Biochemist: The target is the bacterial protein cU3Sd: MDPKVLIMRGEGGREFLAERLRGQGVQVDYLPLDYPAGELLARVRAERLNGLVVSSGQGLQNLYQLAAADWPEIGRLPLFVPSPRVAEMARELGAQRVIDCRGASAPALLAALTSAALEHHHHHH

The starting design is a 65-residue minibinder: MIIKIEFENGNSLILRLSDDEDDDDYKYTIEITIKGFRLLVVGQVKKDQPDKLVDKVDEYLKLLQ

Structure prediction before any mutation:
Amino acid sequence: MDPKVLIMRGEGGREFLAERLRGQGVQVDYLPLDYPAGELLARVRAERLNGLVVSSGQGLQNLYQLAAADWPEIGRLPLFVPSPRVAEMARELGAQRVIDCRGASAPALLAALTSAALEHHHHHH
Amino acid sequence: MIIKIEFENGNSLILRLSDDEDDDDYKYTIEITIKGFRLLVVGQVKKDQPDKLVDKVDEYLKLLQ
């Protein structure tokens, strides 16, 4: 059994994270990305984002704060949440299409995405 | 910090990590491209538990392969 090893660096997180991922066999490239630092809505538009995911109530609050004054537009996107409790919180904030993944894991998200794709296909009939 | 990972199947992951020294958390976003979805994951991880972020990224990478 391999114990988890905590590795801390004196610099920011960039070198540490890349080295950790490479140690797990992931190919990692640092690309000079031209993403605008700043407004979430500008990223949504530039990257053509069509969905949002949070894995906790704190993640939801962080998303809401990040959206700031743009929340009415950003909250129109499908929002994938981990539980009925977080779904209720999202609806109270004004999110317009909330999808409960019934879990915070990547497999739970995949299952919810598969169901959403089937609903999209159904609407095209 | 920005990390971009692309797969041959067209899926991708982009991690952005904030580095606010006054915050006890790294706040992050992960953009995922998979099967026509372009998703933004919003999360945070305690700066003294960076392996939890690595685990979360690995979890998503397994989804995308």
């Amino acid at each position: 059994m391999d114990p988890k090893v905590l590795i801390m660096r004196g610099e920011g997180g960039r070198e540490f994270l890349a080295e950790r991922l490479r140690g797990q066999g992931v190919q990692v490239d640092y690309l000079p990305l031209d993403y605008p630092a700043g407004e979430l809505l500008a990223r949504v538009r530039a990257e053509r984002l069509n969905g949002l995911v949070v894995s906790s109530g704190q993640g939801l609050q962080n998303l809401y704060q990040l959206a700031a004054a743009d929340w009415p537009e950003i909250g129109r996107l499908p929002l994938f949440v981990p539980s009925p409790r977080v779904a209720e919180m999202a609806r109270e904030l004004g999110a317009q299409r909330v999808i409960d993944c019934r879990g915070a894991s990547a497999p739970a998200l995949l299952a919810a995405l598969t169901s959403a794709a089937l609903e999209h296909h159904h609407h095209h009939h | 910090m920005i990390i971009k990972i692309e797969f041959e199947n067209g899926n991708s992951l982009i991690l952005r990590l904030s580095d606010d020294e006054d915050d006890d958390d790294y706040k992050y976003t992960i953009e995922i491209t998979i099967k026509g979805f372009r998703l933004l994951v919003v999360g945070q991880v305690k700066k003294d538990q960076p392996d939890k972020l690595v685990d979360k990224v690995d979890e998503y990478l397994k989804l995308l392969q």

How does it sit on the target?

Structural biologist: All the structures and binding effects we discuss are computed, not measured. The binder's fourth strand pairs, backbone to backbone, with target N50, G51 and V53. Its helix lies against target F16, L17, A106 and L110, its first strand reaches target V26 and V28, and its E31 forms a salt bridge with target R43.

Biochemist: The first step is V41W, at a fourth-strand valine that rests on target V53. Is the variant predicted to bind more strongly or more weakly than the starting design?

Structural biologist: Much more weakly. No reliable pose emerges, so there are no new contacts to describe. Tryptophan's double ring is probably too large for the space beside the paired strands. The start remains our working design.

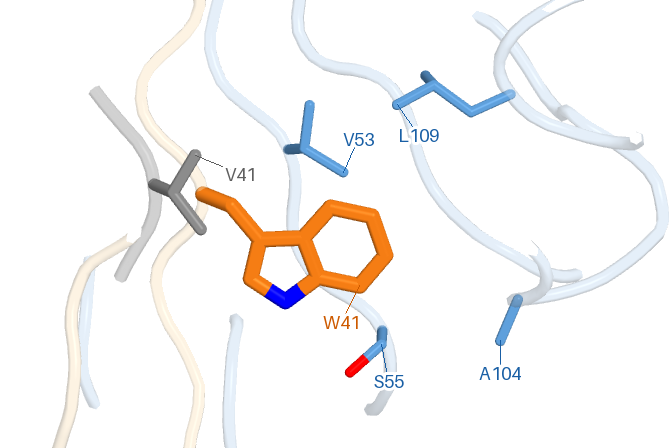
V41W beside target V53, S55, A104 and L109, with the old side chain gray, the new one orange and the target's residues blue. The close-ups each come from a single predicted structure, whose polar contacts are dashed; a bond that most other predictions lack is treated as absent in the text.

Biochemist: On the same strand, R38 lies against target R48 and L49, and its backbone bonds to target N50 and G51. Is the predicted effect of R38L on affinity positive, negative or null?

Structural biologist: Strongly negative, so arginine stays. Again the binder cannot be placed with confidence. A shorter, branched hydrocarbon may be a poor substitute for a flexible, charged side chain along this rather polar target loop.

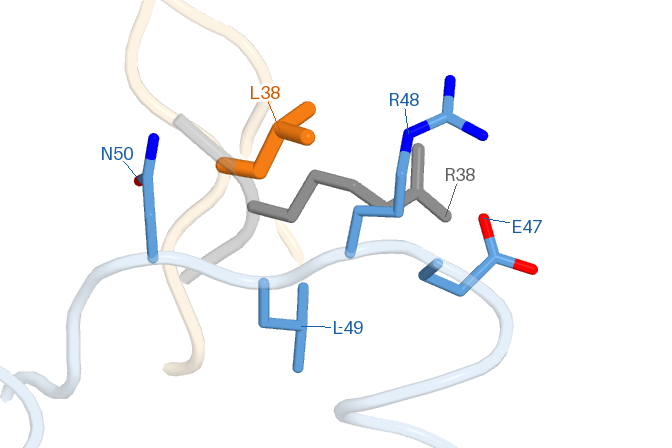
R38L with target E47, R48, L49 and N50.

Biochemist: K27, on the binder's third strand, touches target N62. With K27M, would the binder be expected to hold on more firmly?

Structural biologist: No, about as firmly, and lysine stays. Methionine still touches target N62, while the pose shifts and the first strand finds new contacts. Both side chains are long and flexible, which suggests that the charge adds little here.

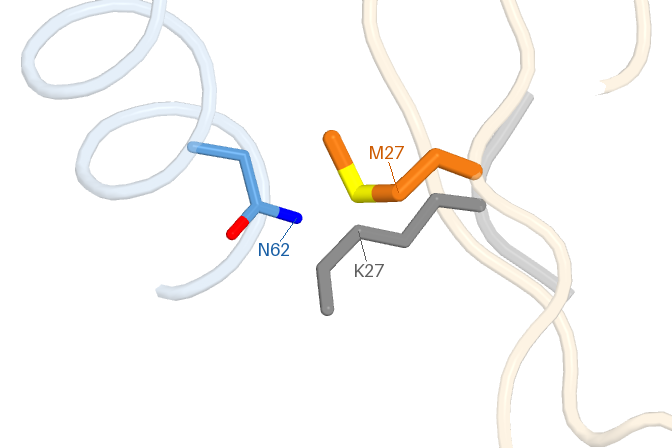
K27M next to target N62.

Biochemist: R38Y returns to the arginine lying along target R48 and L49. Is this variant a stronger or weaker binder in the prediction?

Structural biologist: Far weaker, and it is dropped. Tyrosine preserves the backbone hydrogen bonds and meets target L49 and N50, but no longer R48. Since leucine also does badly, I infer that arginine's reach and charge matter, perhaps because target E47 is nearby.

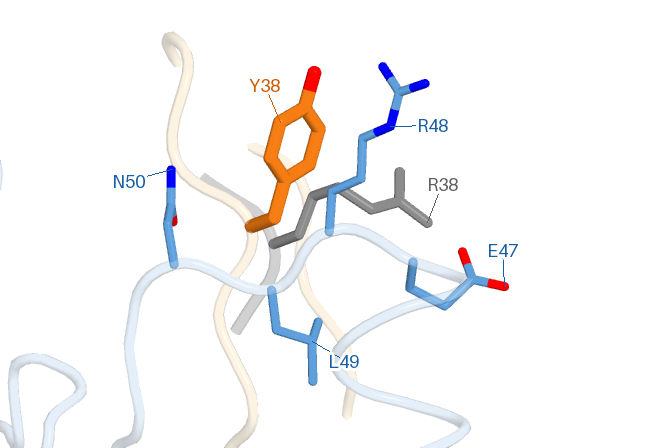
R38Y alongside target E47, R48, L49 and N50.

Biochemist: In the binder's helix, L63 sits against target A106 and L110. What is the computed effect of L63I on affinity?

Structural biologist: Positive, so L63I enters the working design. Isoleucine touches the same residues, while the pose shifts and binder M1 leaves target Y30. Branching closer to the backbone may suit this hydrophobic patch, though the contacts do not explain the gain.

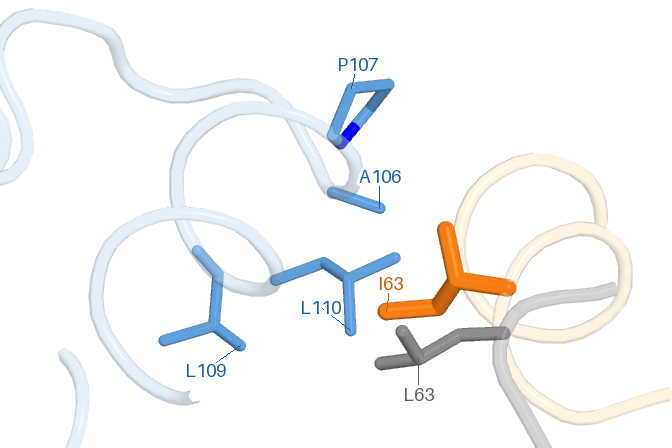
L63I with target A106, P107, L109 and L110.

Biochemist: In that design, binder loop residue K35 leans on target L110. Would K35I give a firmer predicted hold?

Structural biologist: No, much the same, so it is not kept. Isoleucine makes no consistent contact with the target, suggesting that the lysine's contact contributes little.

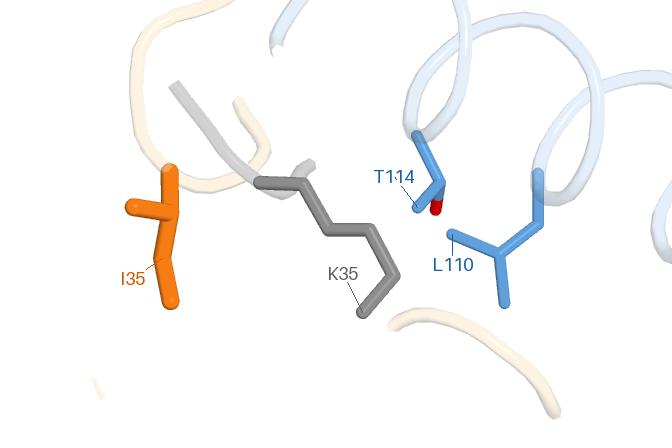
K35I near target L110 and T114.

Biochemist: Y60, in the binder's helix, rests on target A106. Is the Y60Q variant modelled as stronger or weaker than the working design?

Structural biologist: Much weaker, so tyrosine stays. Glutamine only grazes target A106 and L109, and binder K56 loses its hydrogen bond to the backbone of target A104. The broad ring probably seats the helix on this nonpolar surface in a way a slim, polar side chain cannot.

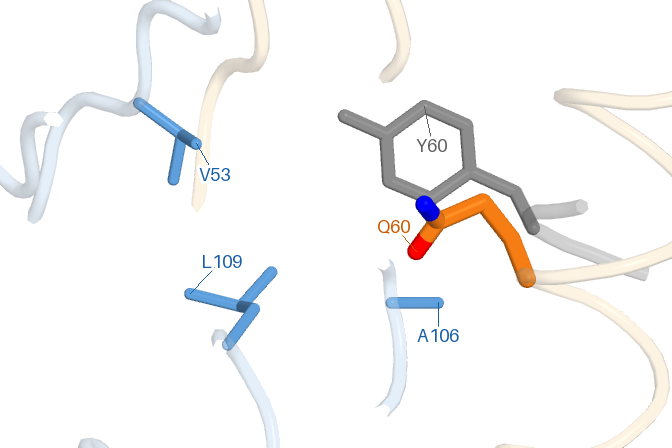
Y60Q with target V53, A106 and L109.

Biochemist: Its neighbour L61 just brushes target L21. Is the expected effect of L61K on affinity positive, negative or null?

Structural biologist: Null, and leucine is retained. Lysine hydrogen-bonds to the backbone of target Q24, the pose shifts, and binder V54 trades target L17 for L21. The new bond may do little more than replace one with water.

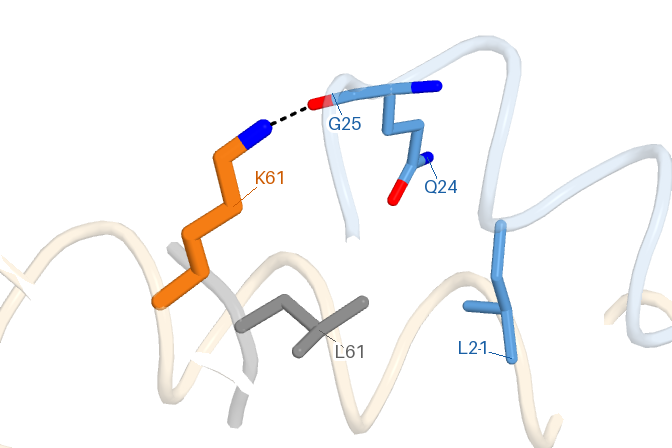
L61K beside target L21, Q24 and G25.

Biochemist: The binder's L40, on the fourth strand, nestles against target L49 and L52 and pairs with the backbone of target G51 and V53. Would L40W be predicted to grip more firmly?

Structural biologist: No, far less firmly, and it is set aside. Tryptophan keeps those contacts and reaches the target's own L40, but binder T29 loses its hydrogen bond to target R43. The bulky ring likely strains the fit despite touching more of the target.

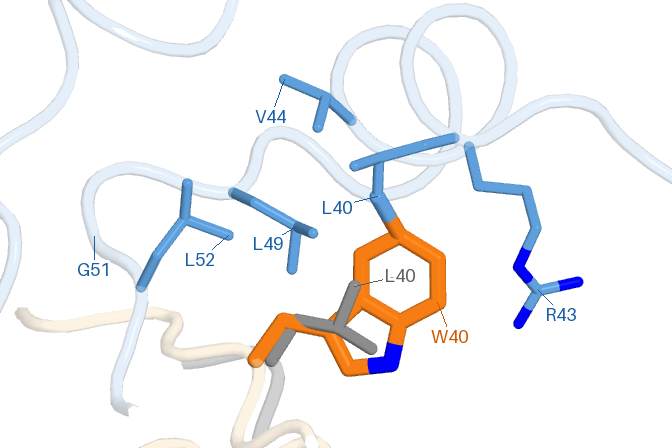
Binder L40W among target L40, R43, L49 and L52.

Biochemist: On the binder's first strand, I2 touches target L33. Does I2Q make a stronger or weaker predicted binder?

Structural biologist: Neither, it is about on par, so isoleucine stays. Glutamine skims target I7, M8 and R9, while its neighbours on the strand pick up target L6, I7 and M8. Those gains may offset losses elsewhere, such as binder M1 leaving target R14.

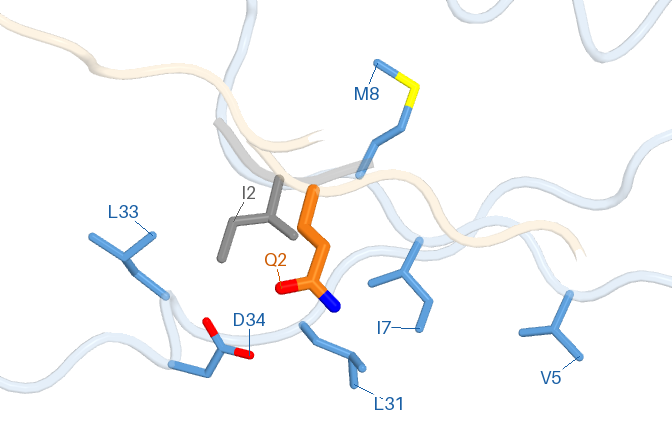
I2Q with target V5, I7, M8 and L33.

Biochemist: K4, on that same strand, has no lasting contact with the target. Which way does K4F move the computed affinity, if at all?

Structural biologist: The effect is negative, and lysine stays. Phenylalanine lies against target L6 and pairs with its backbone, but binder R38 loses a hydrogen bond to the backbone of target E47. I2Q loses that bond too without a penalty, so the contacts leave the decline unexplained.

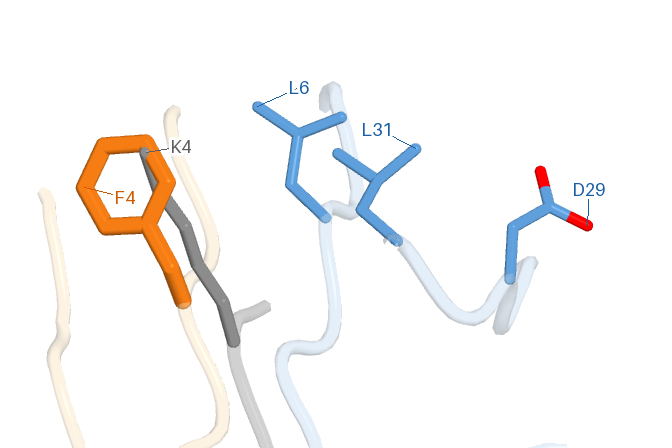
K4F near target L6, D29 and L31.

Biochemist: F37, on the binder's fourth strand, covers target L113 and A117. With F37N, would the modelled hold be firmer?

Structural biologist: No, about as firm, and the working design is unchanged. Asparagine still touches target L113 and hydrogen-bonds to target N50, which loses its bond to binder G36. The site borders both polar and nonpolar groups, so apparently either chemistry can serve.

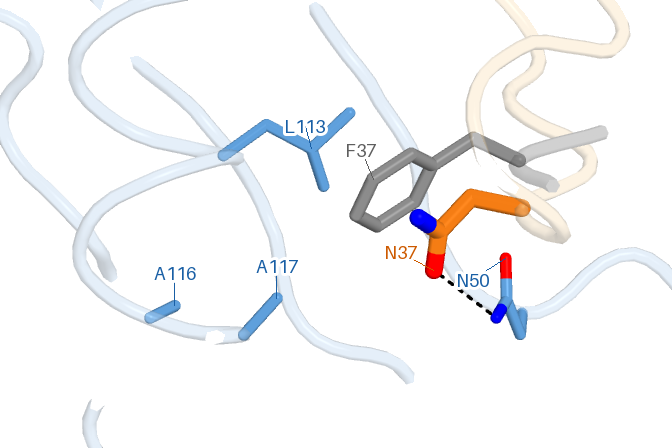
F37N with target N50, L113, A116 and A117.

Biochemist: In the working design, the first strand's I3 contacts target L17. Is I3E expected to bind more strongly or more weakly?

Structural biologist: Neither, so it is not carried forward. The pose shifts and glutamate lies against target Q27. Binder S18 and T29 gain target L33, while T29 loses its bond to target R43. The rearrangement seems to exchange contacts of similar worth.

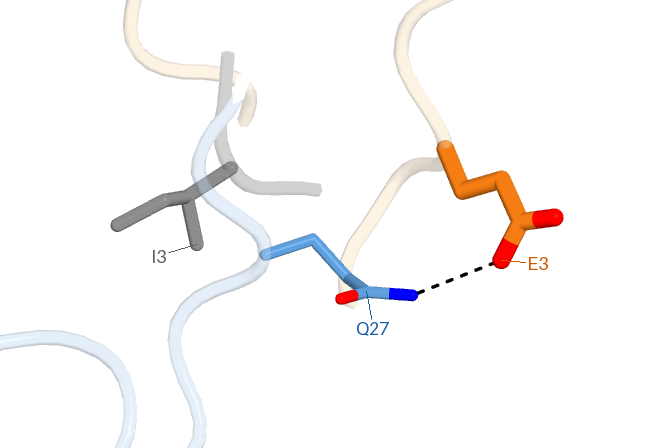
I3E beside target Q27, with the old binder laid onto the new pose.

Biochemist: L40Q replaces the binder leucine that sits against target L49 and L52. Is its predicted effect on affinity positive, negative or null?

Structural biologist: Strongly negative, so leucine stays. Glutamine maintains the backbone pairing and touches target L49, but loses target L52, and binder T29 and R38 each lose a hydrogen bond. Burying an amide among leucines is probably costly. Taken with L40W, this suggests a need for both hydrophobicity and moderate size.

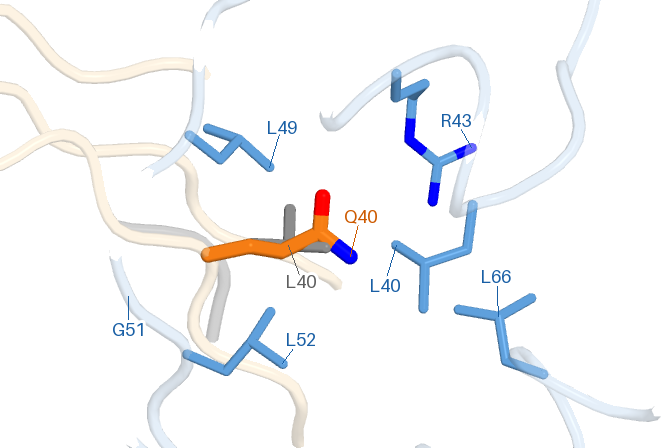
Binder L40Q among target L40, R43, L49, L52 and L66.

Biochemist: D19 sits in a binder loop with no regular partner on the target. Would D19K be expected to tighten the hold?

Structural biologist: No, it holds about as firmly, and aspartate remains. Lysine makes only glancing contact with target E11, probably too little for the opposite charges to help.

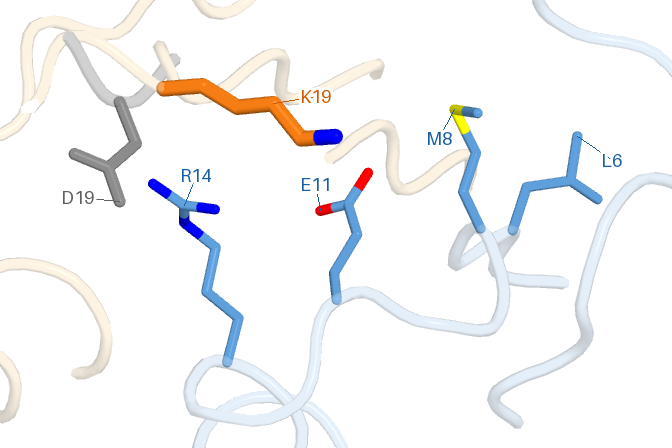
D19K near target L6, M8, E11 and R14.

Biochemist: I32, on the binder's third strand, scarcely reaches target L109. Is the I32W variant computed to be stronger or weaker?

Structural biologist: Far weaker, so it is discarded. Tryptophan does settle against target L109, but binder E59 loses target S105 and binder I63 loses target A106. I infer that the large ring makes its contact at the expense of the helix's seating.

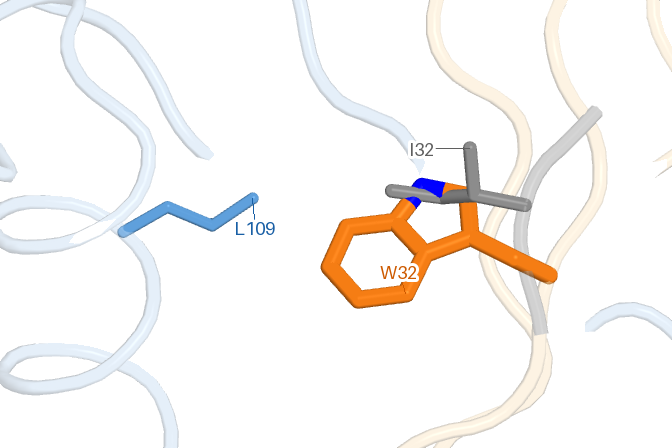
I32W next to target L109.

Biochemist: I3A shortens the first-strand isoleucine that touches target L17. What is its predicted effect on affinity?

Structural biologist: Positive, and I3A joins L63I in the working design. Alanine rests on target V28. Binder M1 exchanges target R14 for V28 and Y30, and binder I2 gains a backbone hydrogen bond with target D29. A small side chain probably lets the strand come close enough to pair, which would also explain why the larger glutamate brings no gain.

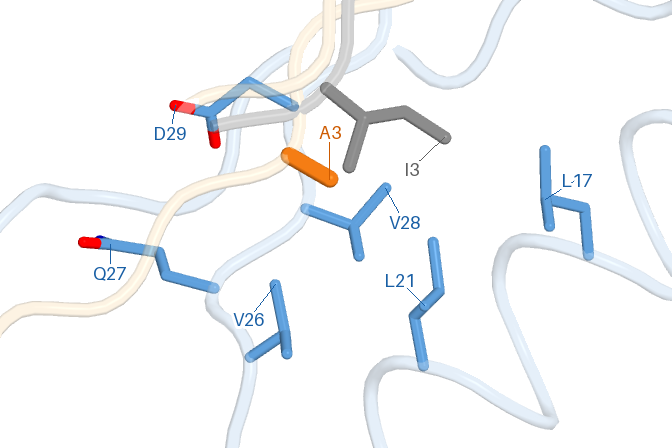
I3A with target L17, V26, Q27, V28 and D29.

Biochemist: V41L changes the fourth-strand valine lying on target V53. Would that binder hold on more firmly in the prediction?

Structural biologist: No, about as firmly, so valine stays. Leucine also rests on target V53. The binder's helix gains contacts with target P107 and L109 but loses its bond to target A104. The site appears to have room for an extra carbon, though not for tryptophan.

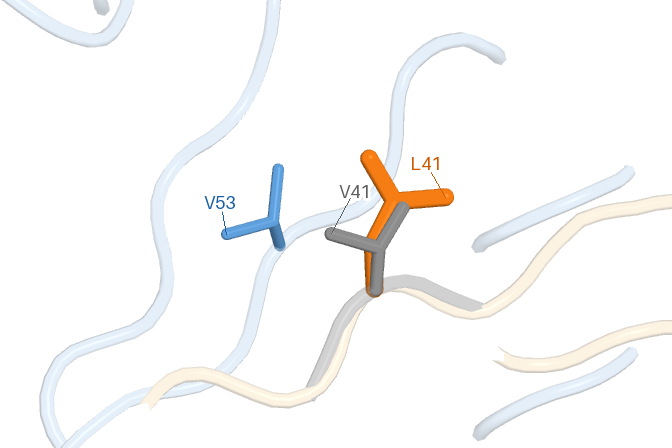
V41L against target V53.

Biochemist: Which design comes out best overall?

Structural biologist: The one carrying the substitutions I3A/L63I, which is predicted to bind far better than the start: MIAKIEFENGNSLILRLSDDEDDDDYKYTIEITIKGFRLLVVGQVKKDQPDKLVDKVDEYLKILQ

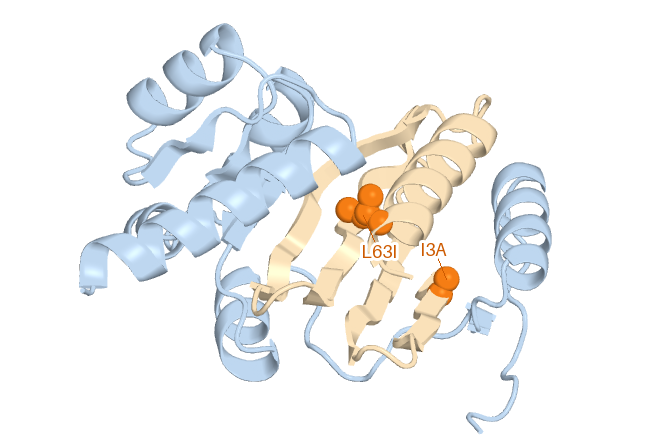
The whole final complex, with the target pale blue, the binder pale orange and the side chains changed by I3A/L63I as orange spheres.

Biochemist: What does this target want from a binder, then?

Structural biologist: The predictions favor a fourth strand paired with the target from N50 to V53. On that strand they favor arginine at 38, leucine at 40 against target L49 and L52, and a modest aliphatic side chain, valine or leucine, at 41. In the binder's helix they favor tyrosine at 60 and isoleucine at 63, on the patch around target A106 and L110. Alanine at binder position 3 is preferred, apparently because it lets the first strand pair along target Q27 to D29.

Binder positions 2, 19, 27, 35, 37 and 61 tolerate the substitutions tried, without gain. The predictions argue against replacing binder R38, putting glutamine at 40 or 60, phenylalanine at 4, or tryptophan at 32, 40 or 41. They favor side chains sized to keep the strands paired and the helix seated over larger ones that merely add a contact.